User: Here is the target, a CheW-like domain-containing protein from Vibrio, possibly just one domain of it: MKQLIAQGKDVSHIDGHSRQYLTFSVAHQVMAISILDVKEIIELSDMTRVPMTSQEIRGVINLRGNVVPVVDLPFRLLGTPAKLSKRSCIVFVETEHNEEHNLVGMMVDNVREILDIADQQLQSPPEFGTDIANEYIHHMARYDEDFITLLNINRVLTLEEISQHQSALEHLPEVVHA

And here is the starting minibinder, 78 residues long: MRYSMELQPRFDEREGEVIVLVAGYREDDDGRRELRSAMNLDPSDTLDSVIERLEENGRDEFIEVFEENWDEVRRELQ

Predicted starting complex, target first:
């Protein structure tokens, strides 16, 4: 049992007996990712707009010397551009592709909380009939009266997947890289 | 306005080291907490590096709570 308490501020240590997820809002739906993938959350800030062909990449941001692409997550998942507000945040996550790790920002409408979700609350995603492509869903979690969509960020945020929204052109071998 | 943090240490199998997710909350007038900041720290992080990140992230309000509790954060990183 560990708890840090600052004067006028509270610090606590959470017991590690359950899997923990960062929850956030995307187009009025609650979604989550494993807290292990979260690197950092920042308030929405000015981004350098890059002349990109894809609407899914909102821009890039310089995070301590690294140029990090920021994905419009509502648009990537649901085709609805992010609605900017005072609650908008960028969640930086580390993804893995071919044993390479990449830092990617996700623009979300609002961060919510960190939840402990027991494995018995997890359910397989529906085989079809969701608004979100099934490959982007890791599990569904029952929580109160609702379900939380646990995203498969390695499928949602792979740089290859994002860049390959030009993927209709991949039928041409040795496609020129942008 | 009250600010707090929660520490969630984990072992990073890939790097063979402990990392700590620090979640920063702001407490409103009703006593409800809003998650406002989160960052993963590893053993190479120092108080100075954390303060710099907080400033860059627009989260200056959490600097004091890190300053006051750095010894515990550092302990969790070891």
């Amino acid at each position: 049992m560990k708890q840090l308490i600052a004067q006028g501020k509270d610090v606590s240590h959470i017991d590690g007996h359950s899997r923990q997820y960062l929850t956030f809002s995307v187009a009025h739906q609650v979604m989550a990712i494993s807290i292990l993938d979260v690197k950092e959350i920042i308030e929405l800030s000015d981004m350098t707009r890059v002349p990109m062909t894809s609407q899914e990449i909102r821009g890039v941001i310089n995070l301590r010397g690294n140029v990090v692409p920021v994905v419009d997550l509502p648009f990537r998942l649901l085709g609805t551009p992010a609605k900017l507000s005072k609650r908008s945040c960028i969640v930086f996550v580390e993804t893995e592709h071919n044993e390479e790790h990449n830092l990617v920002g996700m623009m979300v409408d609002n961060v919510r909380e960190i939840l402990d979700i027991a494995d018995q609350q997890l359910q397989s995603p529906p085989e079809f009939g969701t608004d979100i492509a099934n490959e982007y869903i890791h599990h569904m979690a029952r929580y109160d009266e609702d379900f939380i969509t646990l995203l498969n960020i390695n499928r949602v945020l792979t740089l290859e997947e994002i860049s390959q929204h030009q993927s209709a052109l991949e039928h041409l071998p040795e496609v020129v890289h942008a | 306005m009250r600010y707090s943090m929660e520490l969630q240490p984990r072992f990073d199998e890939r790097e063979g080291e402990v990392i700590v997710l620090v979640a920063g909350y702001r407490e409103d007038d009703d006593g409800r907490r809003e998650l406002r900041s989160a960052m993963n720290l590893d053993p190479s992080d120092t108080l100075d590096s954390v303060i710099e990140r907080l400033e860059e992230n627009g989260r200056d309000e959490f600097i004091e709570v890190f300053e006051e509790n750095w010894d515990e954060v550092r302990r969790e990183l070891q």

Where do they meet?

Model: The binder's third strand pairs with the target's backbone at K39 and I41. Binder R10 and L21 rest against target L36 and I35, while binder R53 and R59 form salt bridges with target E40 and E43. All structures and binding outcomes here are computed predictions, not assay results.

User: Should I expect I to T at position 19 to boost binding?

Model: Yes, a large boost is predicted, making this the current lead. Neither side chain at this second-strand position steadily touches the target. The binder shifts, and its R10 gains hydrogen bonds to the backbone of target I35 and V38, so the benefit seems indirect.

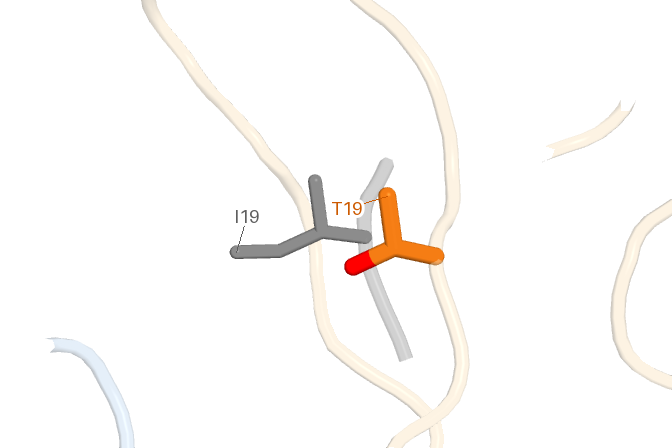
I to T at position 19, with the old side chain gray and the new one orange; target residues, blue elsewhere, are too distant to appear. Each close-up shows one of several predicted models, with close polar atoms joined by dashes; the discussion ignores those that don't recur across predictions.

User: Does R to Q at position 10 keep, gain or lose binding?

Model: It likely keeps it, and the lead stands. On the first strand, glutamine gives up those backbone hydrogen bonds but lies against target I35 and L36 and removes a positive charge near target K39. These effects may cancel.

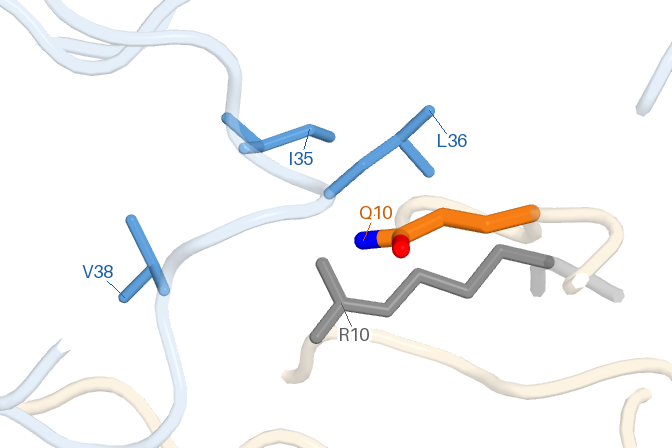
R to Q at position 10, with target I35, L36 and V38.

User: So if I introduce L to Y at position 35, does binding go down?

Model: Yes, predicted binding drops sharply, so leucine stays. From the third strand it nestles against target V111, E113 and I114. With tyrosine, no reliable bound arrangement emerges; perhaps the ring is too bulky.

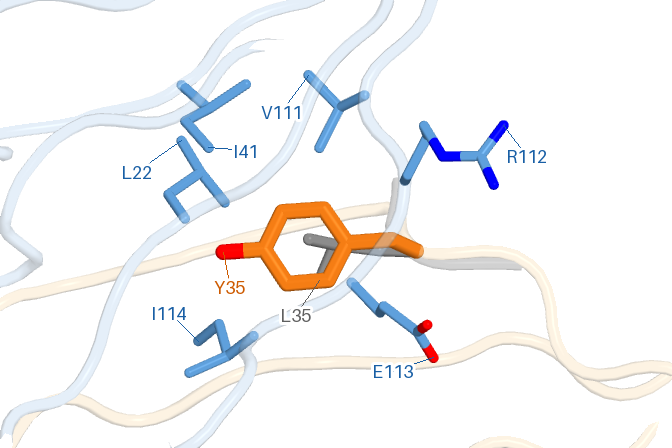
L to Y at position 35, with target V111, E113 and I114.

User: Should I expect a boost from N to A at position 57 with E to L at position 76?

Model: No, expect a decline, so both are dropped. In the first helix, A57 still touches target I42 and gains a backbone bond to E43, but loses asparagine's hydrogen bond to E40. In the second helix, L76 only grazes target A6. The lost bond may matter, though neither mutation is isolated.

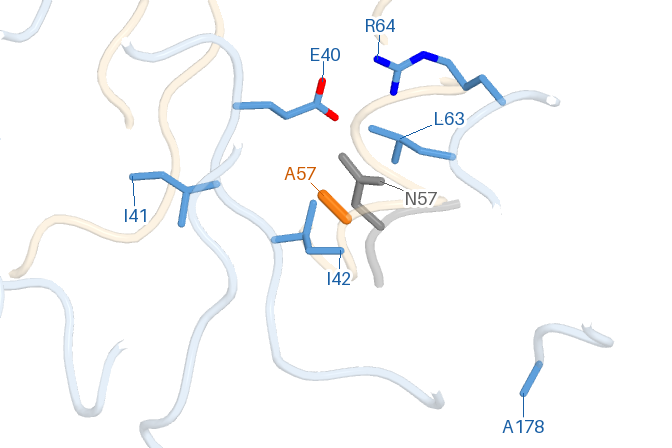
N to A at position 57, with target E40, I42 and R64.

User: How does binding fare with R to Y at position 10 plus E to R at position 34?

Model: It likely falls steeply, and neither is kept. Y10 touches target Q3 and L36 but loses arginine's backbone hydrogen bonds. On the third strand, binder E34's salt bridge with target R87 becomes a pairing of like charges. Repulsion is a plausible cause, but tyrosine may contribute.

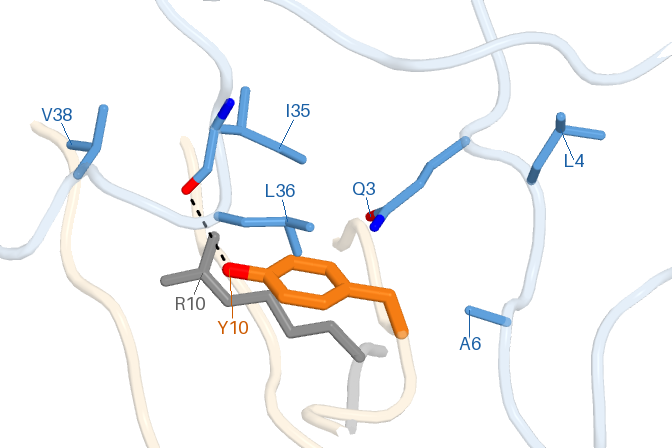
R to Y at position 10, with target Q3, I35 and L36.

User: If I introduce E to Q at position 34 alone, does binding go down?

Model: No, it holds steady in the prediction, leaving the lead unchanged. A hydrogen bond to target R87 replaces the salt bridge, suggesting that a neutral polar partner suffices.

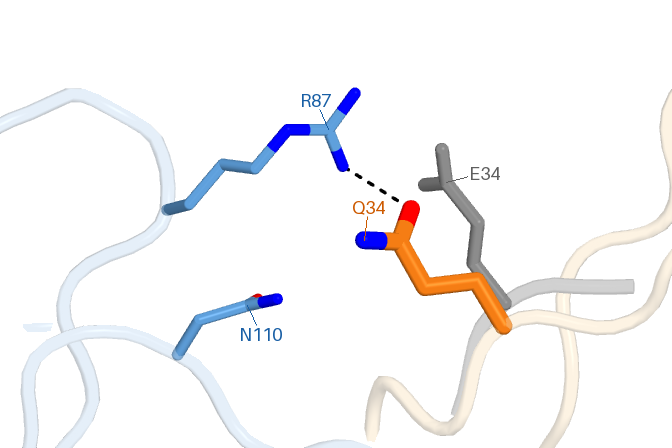
E to Q at position 34, with target R87 and N110.

User: Should I expect N to R at position 40 to boost binding?

Model: Yes, a boost is likely, and this becomes the current lead. The third-strand backbone still pairs with target K39, while the longer side chain adds hydrogen bonds to the backbone of target I35 and V38. These apparently outweigh having its charge near K39, though the binder also shifts.

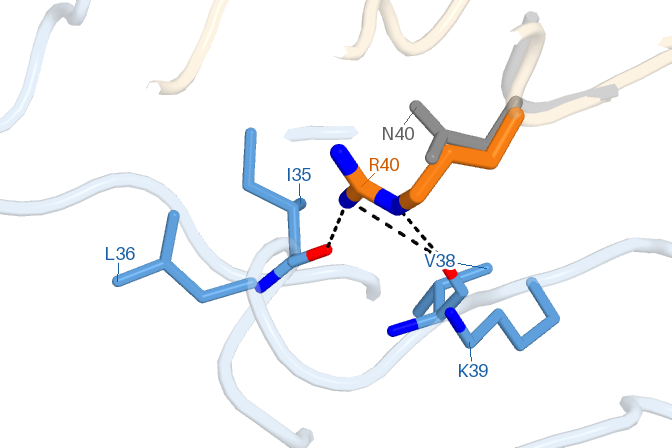
N to R at position 40, with target I35, V38 and K39.

User: Do E to Q at position 64 and E to Y at position 72 together keep, gain or lose binding?

Model: They likely keep it, and the lead stays. Both sit in the second helix. Position 64 has no lasting target contact either way, and Y72 loses glutamate's contact with target L4, which seems dispensable.

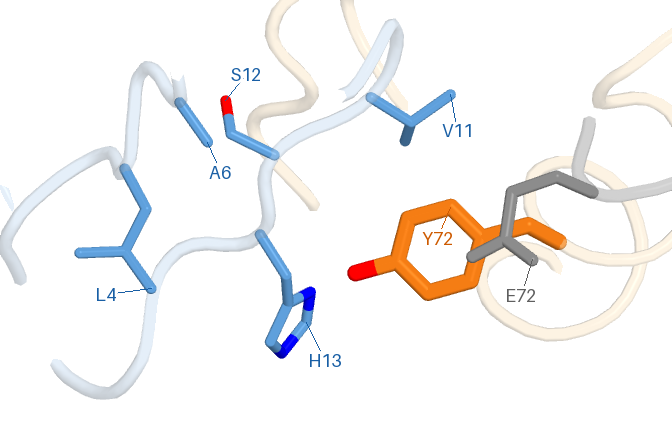
E to Y at position 72, with target L4 and A6.

User: With M to L at position 5 and R to F at position 59, does binding go down?

Model: No, predicted binding goes up, and both join the lead. On the first strand, L5 merely brushes target I5, losing methionine's backbone bond there and its contact with target L4. In a loop, F59 trades a salt bridge with target E43 for contact across I41, I42 and E43. Covering those isoleucines could explain the gain, but this step cannot separate the mutations.

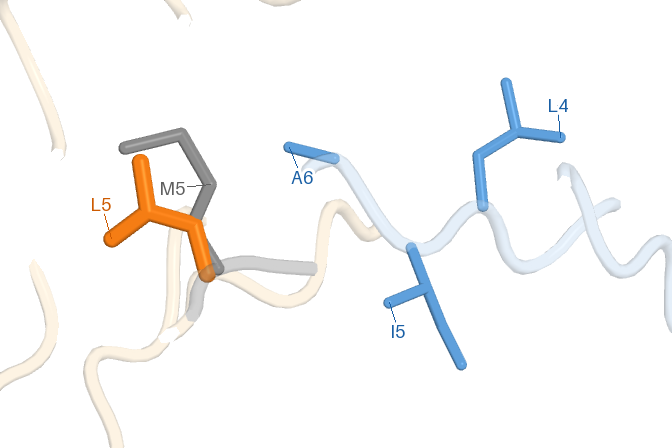
M to L at position 5, with target L4, I5 and A6.

User: Should I expect L to W at position 21 to help?

Model: No, expect a large decline, so leucine remains. On the second strand it touches target I35 and V38. Tryptophan adds target I114 and a hydrogen bond to the I35 backbone, but binder Q8 loses I35 and binder R14 loses its salt bridge with target E94. The ring may crowd the interface.

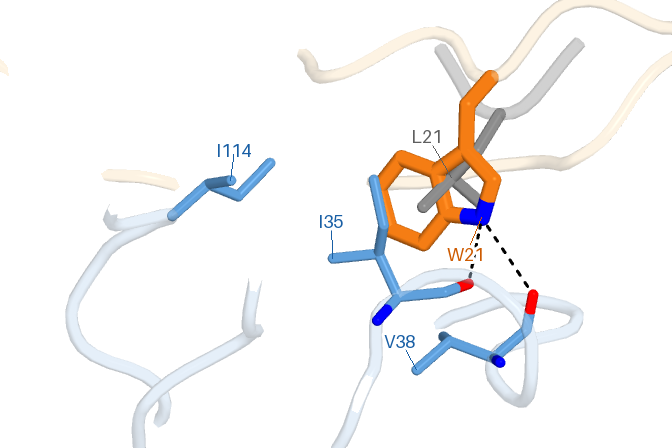
L to W at position 21, with target I35, V38 and I114.

User: What happens to binding with R to Q at position 53?

Model: It likely weakens, so arginine stays. This first-helix residue still touches target R64 but loses its salt bridge with E40. That bridge seems worth more than relief from the like charge of R64.

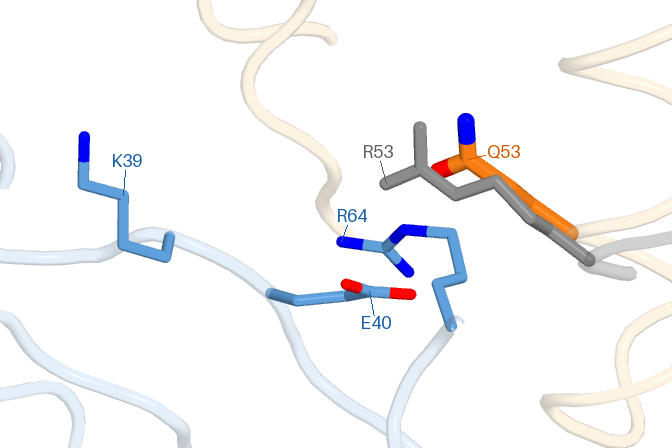
R to Q at position 53, with target E40 and R64.

User: So if I introduce E to R at position 6 and L to D at position 21, does binding go down?

Model: Yes, the prediction drops steeply, and both are discarded. On the first strand, R6 settles against target I114, which glutamate only skimmed. D21 loses target V38 and scarcely reaches I35. A short, charged side chain probably suits that hydrophobic patch poorly, though R6 may share the blame.

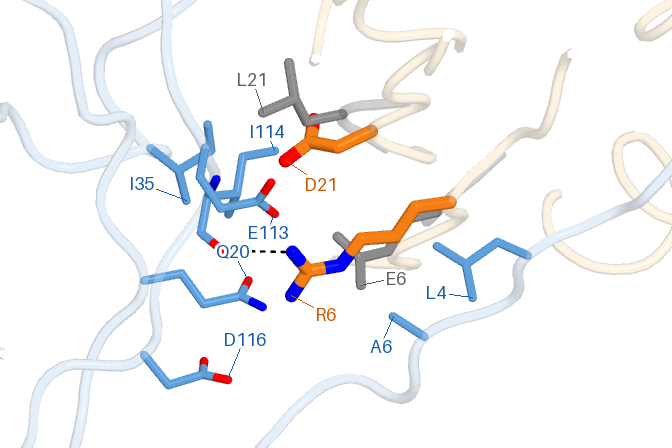
E to R at position 6 and L to D at position 21, with target I35 and I114.

User: Should I expect P to I at position 9 to boost binding?

Model: No, expect no change, and the lead stands. Neither residue at this first-strand position holds a target contact. Binder R10 gains a hydrogen bond to target Q20 while binder R14 loses its bridge to E94, perhaps an even trade.

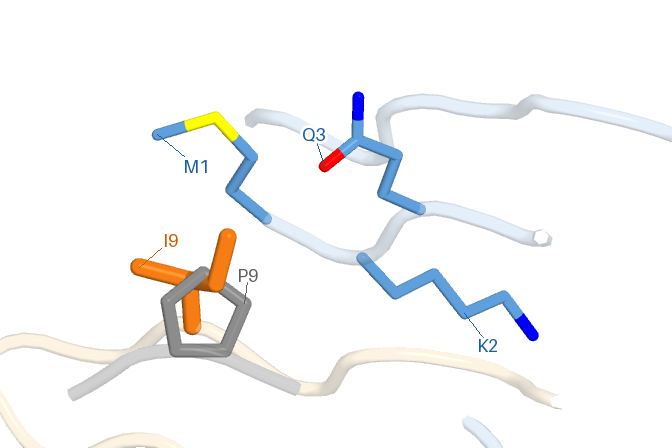
P to I at position 9, with target M1, K2 and Q3.

User: And does P to T at position 9 keep, gain or lose binding?

Model: It likely keeps it, so proline remains. Threonine just grazes target V11, and the same trade occurs elsewhere. The position looks tolerant.

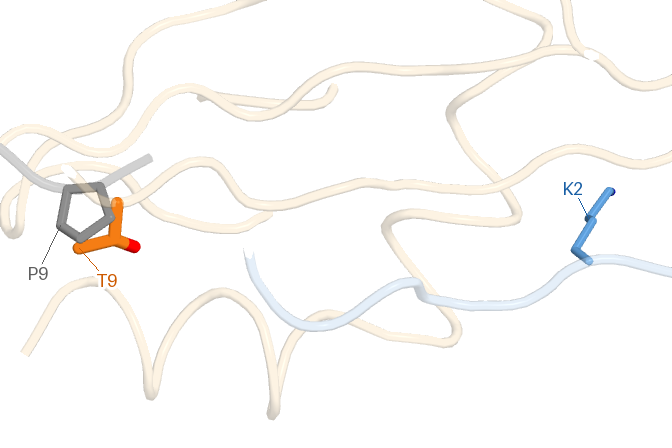
P to T at position 9, with target K2.

User: With P to Q at position 9 and M to D at position 39, does binding go down?

Model: Yes, a large drop is predicted, and neither is kept. Q9 gains contact with target K9 and a backbone bond to V11. On the third strand, D39 puts a negative charge where methionine lay against target E40, and binder R53 loses its bridge to that glutamate. Given the tolerance at position 9, repulsion from D39 is the likelier cause, though it is not isolated.

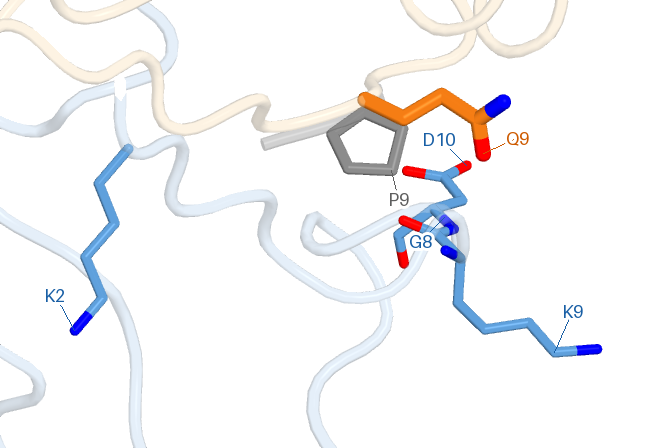
P to Q at position 9, with target G8, K9 and D10.

User: Should I expect a boost from Q to H at position 8 with R to Q at position 10?

Model: Yes, a boost is likely, and both enter the lead. On the first strand, H8 retains the hydrogen bond to target Q20 and contact with I35, and adds I114. Q10 stays against target L36. Binder Y25 and L35 also gain hydrogen bonds to the backbone of target I114 and R112. Q10 alone changed little in an earlier lead, which hints at histidine without isolating it.

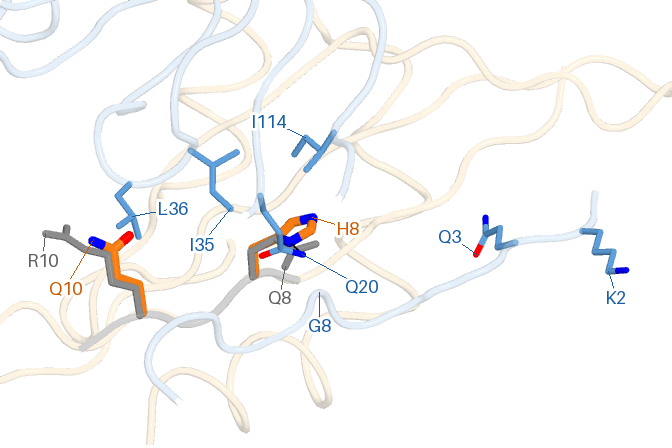
Q to H at position 8 and R to Q at position 10, with target Q20, I35, L36 and I114.

User: Which design is best overall?

Model: The current lead, carrying L5, H8, Q10, T19, R40 and F59. It is predicted to bind far better than the start, with a confidently modelled interface: MRYSLELHPQFDEREGEVTVLVAGYREDDDGRRELRSAMRLDPSDTLDSVIERLEENGFDEFIEVFEENWDEVRRELQ

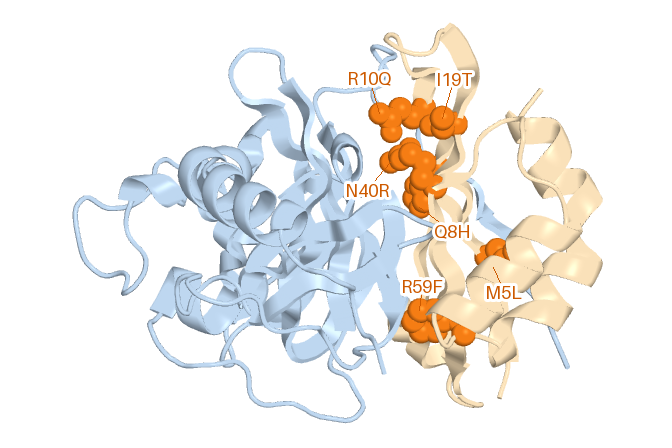
The final complex, with the target pale blue, the binder pale orange and the mutated side chains as orange spheres.

User: What does this target want from a binder?

Model: The predictions favor a strand paired with target K39 and I41, with arginine at binder position 40 reaching the backbone of target I35 and V38. They favor leucine at binder 21 and 35, against target I35 and V38 and target V111 to I114 respectively. Around target E40, they favor a positive charge at binder 53 and probably a hydrogen-bonding side chain at 57. Binder 34 can be acidic or neutral and polar opposite target R87. Threonine at binder 19 seems to help indirectly, while H8 and F59 are supported only as parts of paired mutations.

Avoid large aromatics at binder 21 and 35. Less certainly, avoid acids at 21 and 39 and a positive charge at 34.